Target, a DUF3253 domain-containing protein: MSGMSQTDDLESAILRLAAERGAGRTICPSEAARAIGGDHPDGWGPLMQPIRRIAVRLMKEGRIIITRKGRPVDPDDFRGVYRLSLPSSE

Starting nanobody: QVQLQESGGGLVQAGGSLRLSCAASGSTSSIELMGWYRQAPGKEREQVAGILNNGKTFYADSVKGRFTISRDNDTVYLQMNSLKPEDTAVYYCAAYSLLGGDPPRLIVYWGQGTQVTVSS

Predicted structure:
Amino acid sequence: MSGMSQTDDLESAILRLAAERGAGRTICPSEAARAIGGDHPDGWGPLMQPIRRIAVRLMKEGRIIITRKGRPVDPDDFRGVYRLSLPSSE
Amino acid sequence: QVQLQESGGGLVQAGGSLRLSCAASGSTSSIELMGWYRQAPGKEREQVAGILNNGKTFYADSVKGRFTISRDNDTVYLQMNSLKPEDTAVYYCAAYSLLGGDPPRLIVYWGQGTQVTVSS
């Protein structure tokens, strides 16, 4: 039983799913939550807050972009439904 | 395509100032976000500052109050005041473009990096 790397598992899920969707396209953060917590809302719902924290960190590292309605957000000040993008390089 | 030309890096004493510039050229009308990142040896790349197309700015906590990002047309500046040795890093300009298509794609362009060294 490994309980130590949930943050790492969530981060890896975000990056893997965004890459599978295709660089430059977007995923919903609940896709990563479901990948780790399962399809029942009691399993994935609690993961949404840590996913948001990880997404903000990844954007600040230049590894993903958080978007709302197709446009990048201020990672320190955004509200509402958002999506995650692994931007295509060049 | 977008090309980024950085300038303004160098060696400065602690407490001093530098102003970085990043001129974007090419298909610049599609740029939605420009910003600065930095990477010190042995550390992960980190955001320094960003400026959105609507003029909204954001900063890493470690530089708030000391650094100011601004934009004039397709050139972005980073005014760095009260520099500390821990600001020593390669600074990279980045531009994020929303390219057309169905669905549209988000493309990132990086500059080559400019070294900033802050001596004590």

The site comprised the target's helical Met59–Glu61, strand residues including Ile65 and Thr67, and loops around Gly24, Pro72 and Ser88. The binder's framework met the helix, CDR1 and CDR2 lay along Arg71–Asp77, and CDR3 formed backbone hydrogen bonds with Gly24 and Ser88. Numbering is sequential along each chain and follows no antibody scheme. All structures and binding outcomes were computed predictions, not measurements. Each variant was built from and compared with the best design so far, called the reference.

## Variant 1

CDR2 leucine 52, which rested against target Pro72, Val73 and Asp74, was mutated to phenylalanine. According to the model, this likely diminished binding greatly. No reliable complex emerged, perhaps because the ring was too bulky.

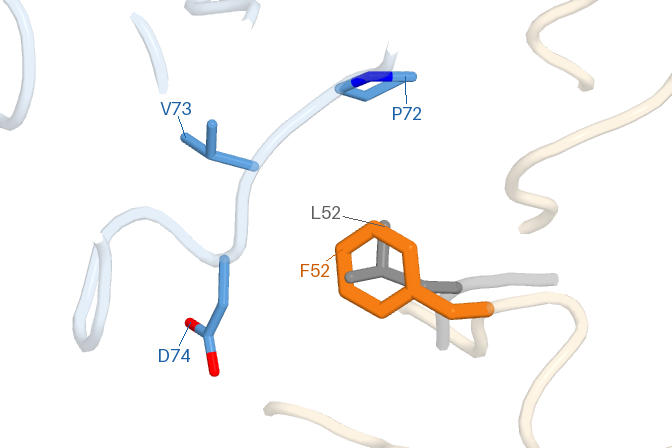
Leucine 52 (gray) to phenylalanine (orange), with target Pro72, Val73 and Asp74 (blue). Throughout, dashed lines are the polar contacts of just the one model drawn; the text follows the consensus of the predictions, so the two can differ.

## Variant 2

CDR2 phenylalanine 58 to glutamine was combined with CDR3 valine 108 to isoleucine. Phe58 had touched target Asp74 and Pro75, and Val108 target Pro87 and Ser88. The pair strongly disfavored predicted binding. The binder could not be placed reliably, and neither mutation could be blamed alone.

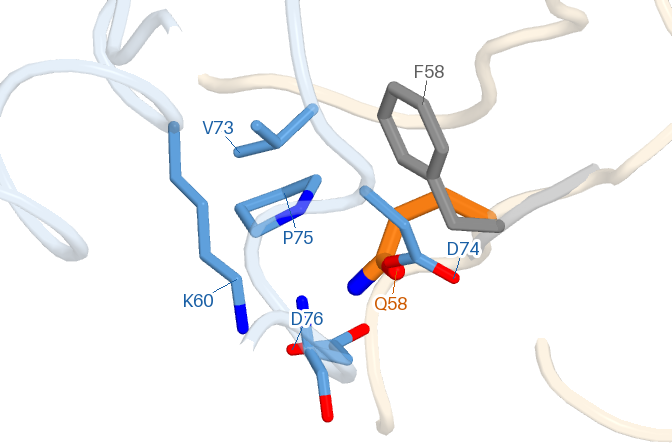
Phenylalanine 58 to glutamine, overlaid on the reference pose, near target Asp74 and Pro75.

## Variant 3

CDR3 isoleucine 107, which contacted target Glu90, was mutated to histidine. Incorporating it was predicted to boost affinity, and this variant became the reference. His107 lay along target Ser88–Glu90 and hydrogen-bonded to Ser88, suggesting that a polar ring suited this polar loop. Binder Gln47 also gained hydrogen bonds to target Glu61 and Gly62.

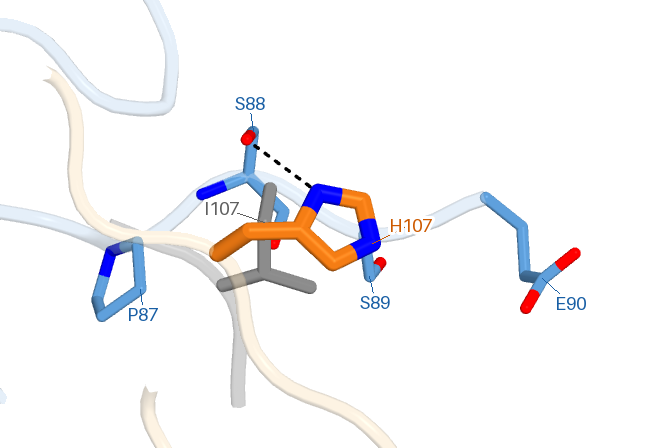
Isoleucine 107 to histidine, beside target Pro87–Glu90.

## Variant 4

Phenylalanine 58, now against target Met59, Lys60 and Pro75, was mutated to valine. Modelled affinity appeared far lower than that of the reference. Valine kept Lys60 and Pro75 but lost Met59, probably lacking the ring's reach.

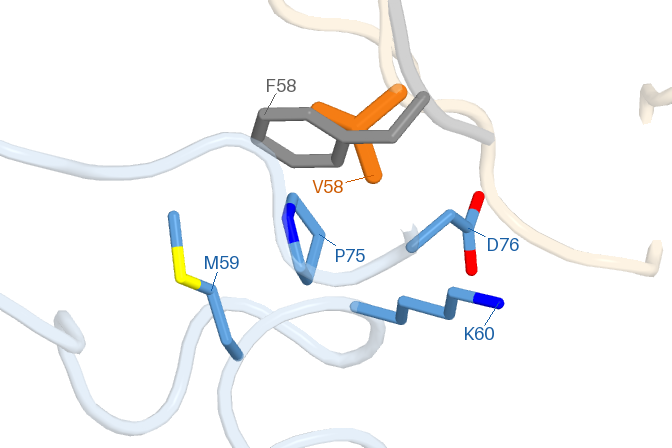
Phenylalanine 58 to valine, with target Met59, Lys60 and Pro75.

## Variant 5

CDR3 leucine 106, nestled among target Ile65, Pro72 and Pro87, was mutated to phenylalanine. The computed verdict was sharply reduced binding. Phe106 made backbone hydrogen bonds to target Gly24 and Ser88 but lost Pro87, suggesting that the ring fitted this nonpolar patch poorly.

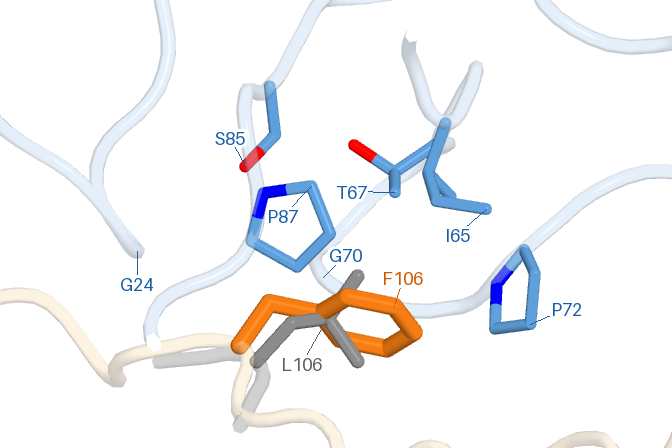
Leucine 106 to phenylalanine, among target Ile65, Pro72 and Pro87.

## Variant 6

CDR2 threonine 57, which only grazed target Asp74 and Asp76, was mutated to aspartate. This essentially left predicted binding as it was, and the mutation was not kept. Asp57 made no persistent contact, which may explain why its charge was tolerated near an acidic loop.

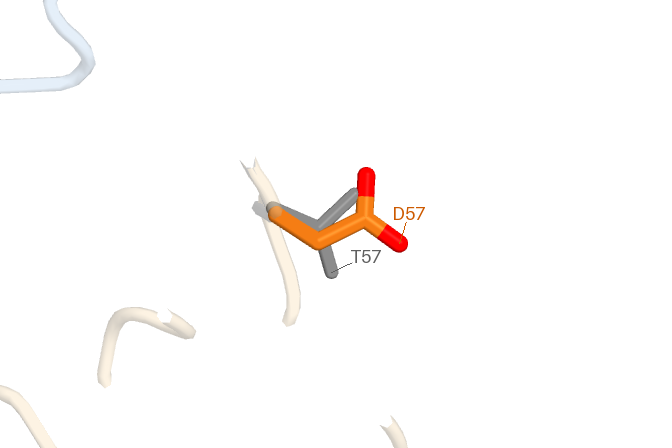
Threonine 57 to aspartate, with no target residue close enough to draw.

## Variant 7

Valine 108, which lay against target Pro87 and Ser89, was mutated to methionine. The model indicated that binding likely fell steeply. Met108 kept Pro87 and the backbone bond to Ser88 but lost Ser89, while framework contacts around target Glu61 rearranged. The longer side chain may have shifted the binder.

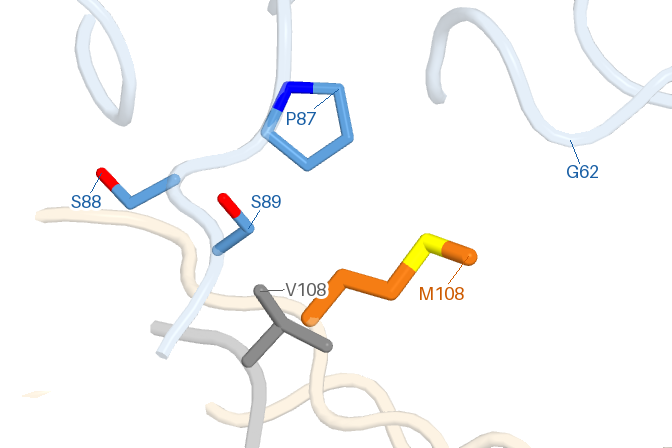
Valine 108 to methionine, near target Gly62 and Pro87–Ser89.

## Variant 8

CDR3 arginine 105, which touched target Gly24, was mutated to lysine. The mutation had a neutral influence on predicted binding and was not retained. Lysine preserved both the contact and the positive charge, consistent with a conservative exchange.

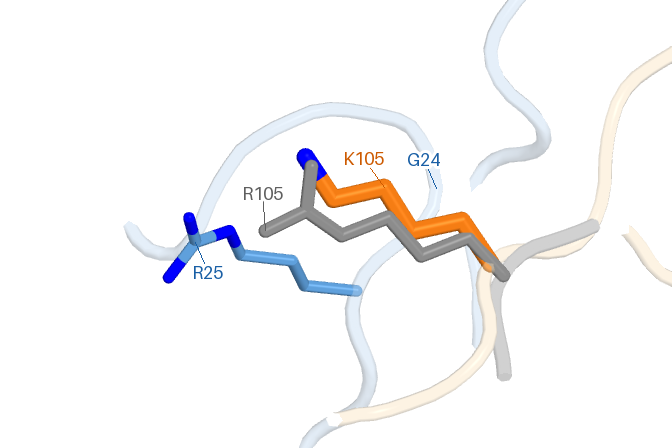
Arginine 105 to lysine, beside target Gly24 and Arg25.

## Variant 9

Leucine 106, in contact with target Ile65, Pro72 and Pro87, was mutated to tyrosine. Introducing it was predicted to reduce affinity greatly. Tyr106 traded all three contacts for target Thr67 and Gly70, as though the ring had been pushed out of the nonpolar patch.

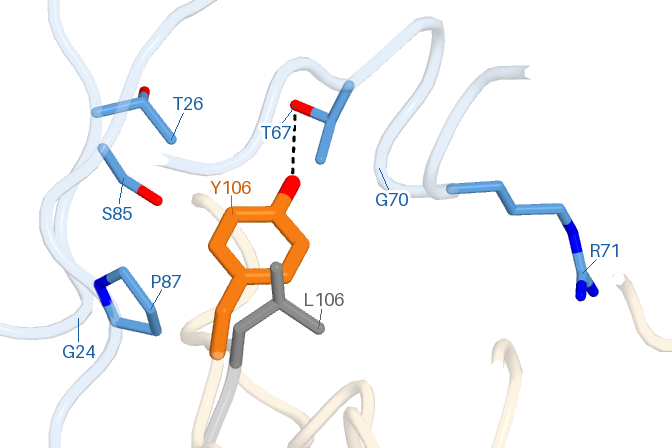
Leucine 106 to tyrosine, with target Thr67, Gly70 and Pro87.

## Variant 10

Leucine 106, on that same patch, was mutated to isoleucine. Computed affinity appeared higher, making this the new reference. Ile106 kept target Ile65 and Pro87, exchanged Pro72 for Thr67, and added a backbone bond to Gly24. Both aromatic replacements had also made that bond, so the gain more plausibly reflected isoleucine's compact, β-branched shape.

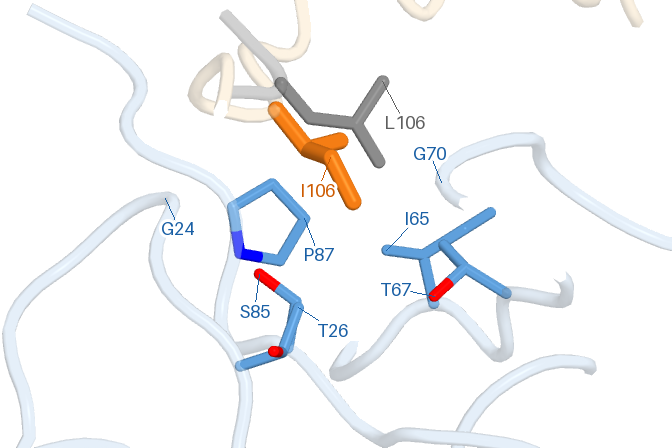
Leucine 106 to isoleucine, among target Gly24, Ile65, Thr67 and Pro87.

## Variant 11

CDR2 lysine 56 to arginine accompanied isoleucine 106 to asparagine. Lys56 had formed salt bridges with target Asp74 and Asp77, while Ile106 covered the Ile65 patch. The model's verdict was much weaker binding, with no dependable pose. Since arginine preserved the charge, polarity at 106 was the likelier cause, though it was not isolated.

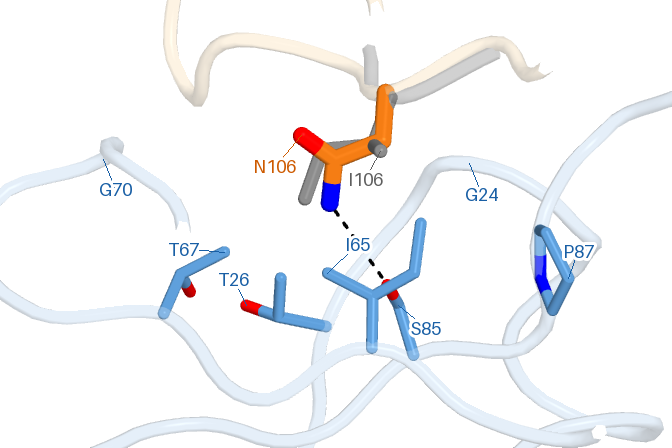
Isoleucine 106 to asparagine, with target Ile65, Thr67 and Pro87.

## Variant 12

CDR2 asparagine 53 to serine was paired with histidine 107 to tyrosine. Asn53 had no stable partner, whereas His107 lay along target Ser88–Glu90. Together the mutations boosted predicted binding, and both entered the reference.

Ser53 brushed target Arg71, and Tyr107 rested on Ser88 without histidine's hydrogen bonds. Binder Arg105 gained a hydrogen bond to the backbone of target Ala23, and binder Trp110 reached target Gly62, although Ile106 lost some contacts. These mixed changes did not clearly explain the gain, and neither mutation could be credited alone.

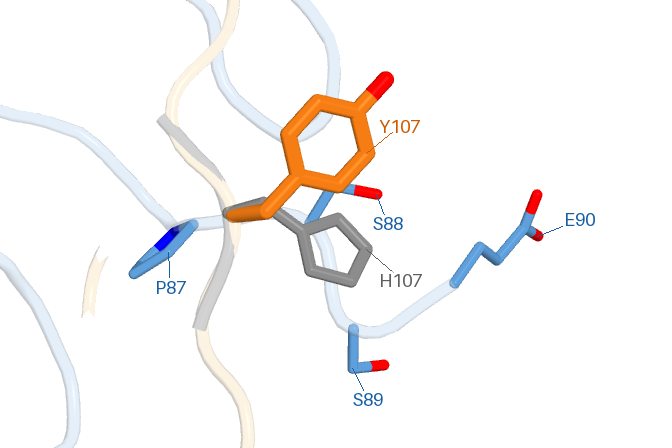
Histidine 107 to tyrosine, beside target Pro87–Glu90.

## Variant 13

Leucine 52 to serine and serine 53 to threonine altered residues that touched target Val73 and skimmed Arg71, respectively. By the model's account, they likely weakened binding severely. No convincing complex formed. As with phenylalanine at 52, losing leucine's fit may have mattered, but Thr53 could have contributed.

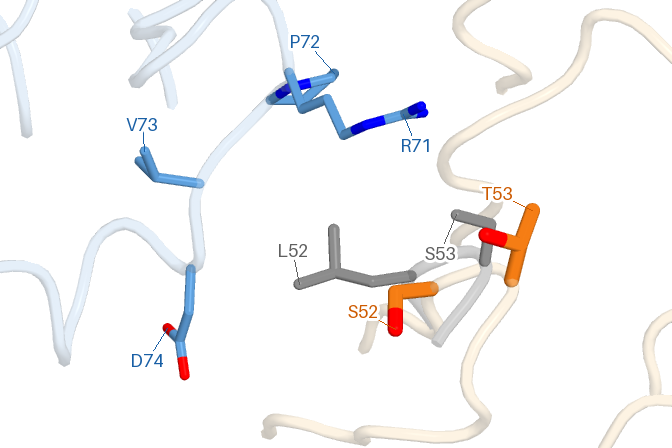
Leucine 52 to serine and serine 53 to threonine, along target Arg71–Asp74.

## Variant 14

Arginine 105, which bonded to target Ala23 and touched Gly24 and Arg25, was mutated to isoleucine. The influence on modelled binding was neutral, so arginine stayed. Ile105 kept Gly24 and Arg25, and relief of charge repulsion with Arg25 may have offset the lost hydrogen bond.

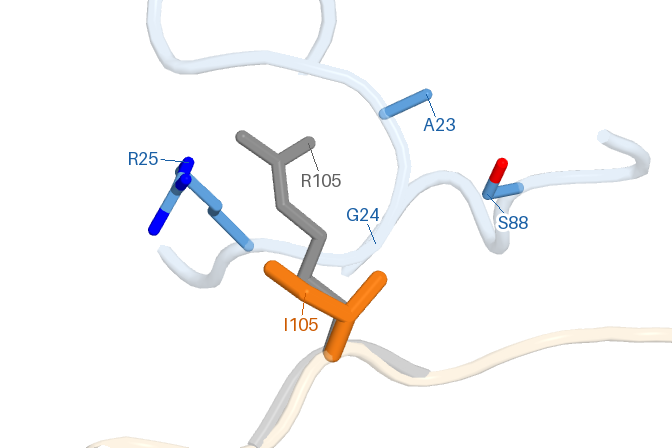
Arginine 105 to isoleucine, near target Ala23–Arg25.

## Variant 15

Isoleucine 106, which sat against target Ile65, was mutated to glutamine. Incorporating it was predicted to cut affinity sharply. Gln106 kept its backbone bonds and hydrogen-bonded to target Ser85 but left Ile65. A polar bond apparently could not replace the hydrophobic contact.

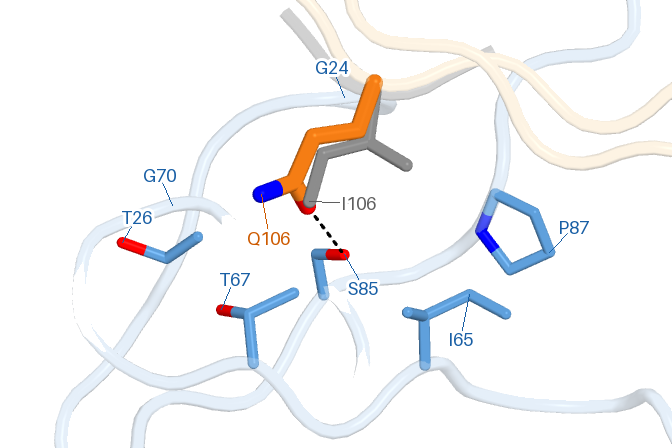
Isoleucine 106 to glutamine, with target Ile65 and Ser85.

## Variant 16

CDR3 tyrosine 96, which leaned on target Ile65 and Pro87, was mutated to phenylalanine. Predicted affinity appeared lower than that of the reference. The ring kept both partners, but binder Tyr37, Ile106 and Trp110 lost contacts with target Met59, Ile65 and Gly62, respectively. The hydroxyl may have helped organize the surrounding interface.

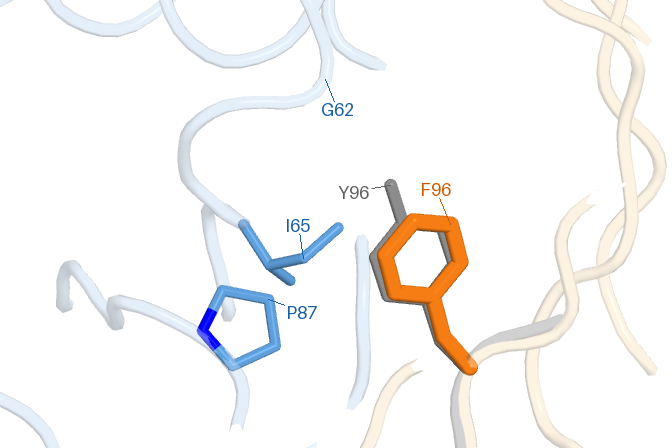
Tyrosine 96 to phenylalanine, near target Gly62, Ile65 and Pro87.

## Variant 17

Tyrosine 107, resting on target Ser88, was mutated to threonine. The computed verdict was reduced binding. Thr107 still touched Ser88, but binder Trp110 lost target Gly62, hinting that the larger ring supported the wider pose.

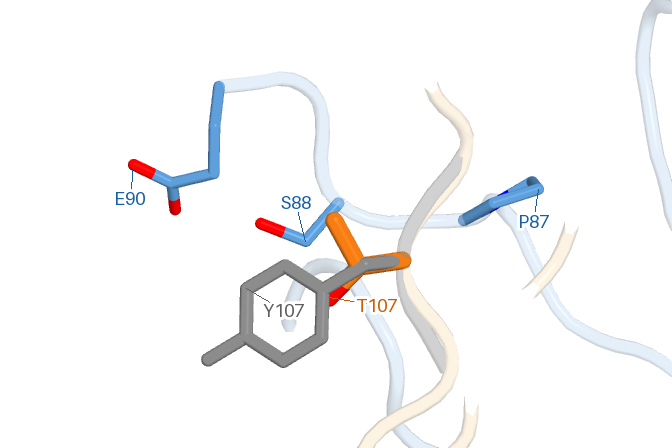
Tyrosine 107 to threonine, beside target Pro87, Ser88 and Glu90.

## Variant 18

Threonine 57 to arginine was combined with tyrosine 107 to aspartate. Thr57 had grazed target Asp74, and Tyr107 had contacted Ser88. The net effect was a large drop in predicted binding. Both contacts persisted, but binder Arg105 moved from target Gly24 and Arg25 to Ser88. Replacing a ring with negative charge near target Glu90 may have hurt, though the mutations were not separated.

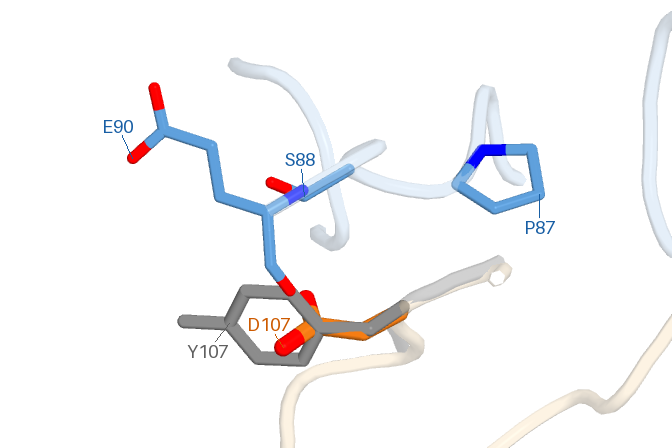
Tyrosine 107 to aspartate, with target Pro87, Ser88 and Glu90.

## Final design and target preferences

Variant 12 was the best design, with predicted binding far better than at the start. Its net mutations were asparagine 53 to serine, leucine 106 to isoleucine and isoleucine 107 to tyrosine.

Final nanobody: QVQLQESGGGLVQAGGSLRLSCAASGSTSSIELMGWYRQAPGKEREQVAGILSNGKTFYADSVKGRFTISRDNDTVYLQMNSLKPEDTAVYYCAAYSLLGGDPPRIYVYWGQGTQVTVSS

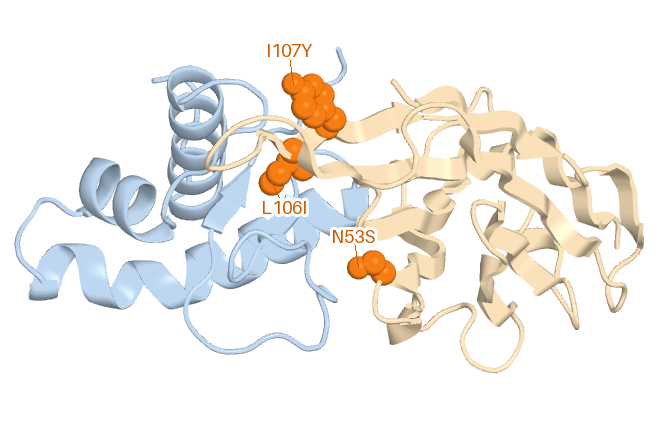
The final complex, with the target pale blue, the binder pale orange and the mutated side chains as orange spheres.

The predictions favored a CDR3 whose backbone bonded to target Gly24 and Ser88 while closely fitting side chains covered Ile65 and Pro87. On the binder, this meant isoleucine at 106, compact valine at 108, tyrosine at 96 and an aromatic ring at 107. In CDR2, they favored keeping Leu52 and Phe58 against the target's Val73–Pro75 stretch. Binder Lys56 paired with target Asp74 and Asp77, binder Glu32 paired with target Arg71, and the framework held target Met59–Gly62, although none of these interactions was tested alone.

Binder positions 57 and 105 tolerated the single mutations tried. The predictions argued against aromatic or polar residues at 106, methionine at 108, phenylalanine at 52 or 96, and small replacements for the rings at 58 and 107.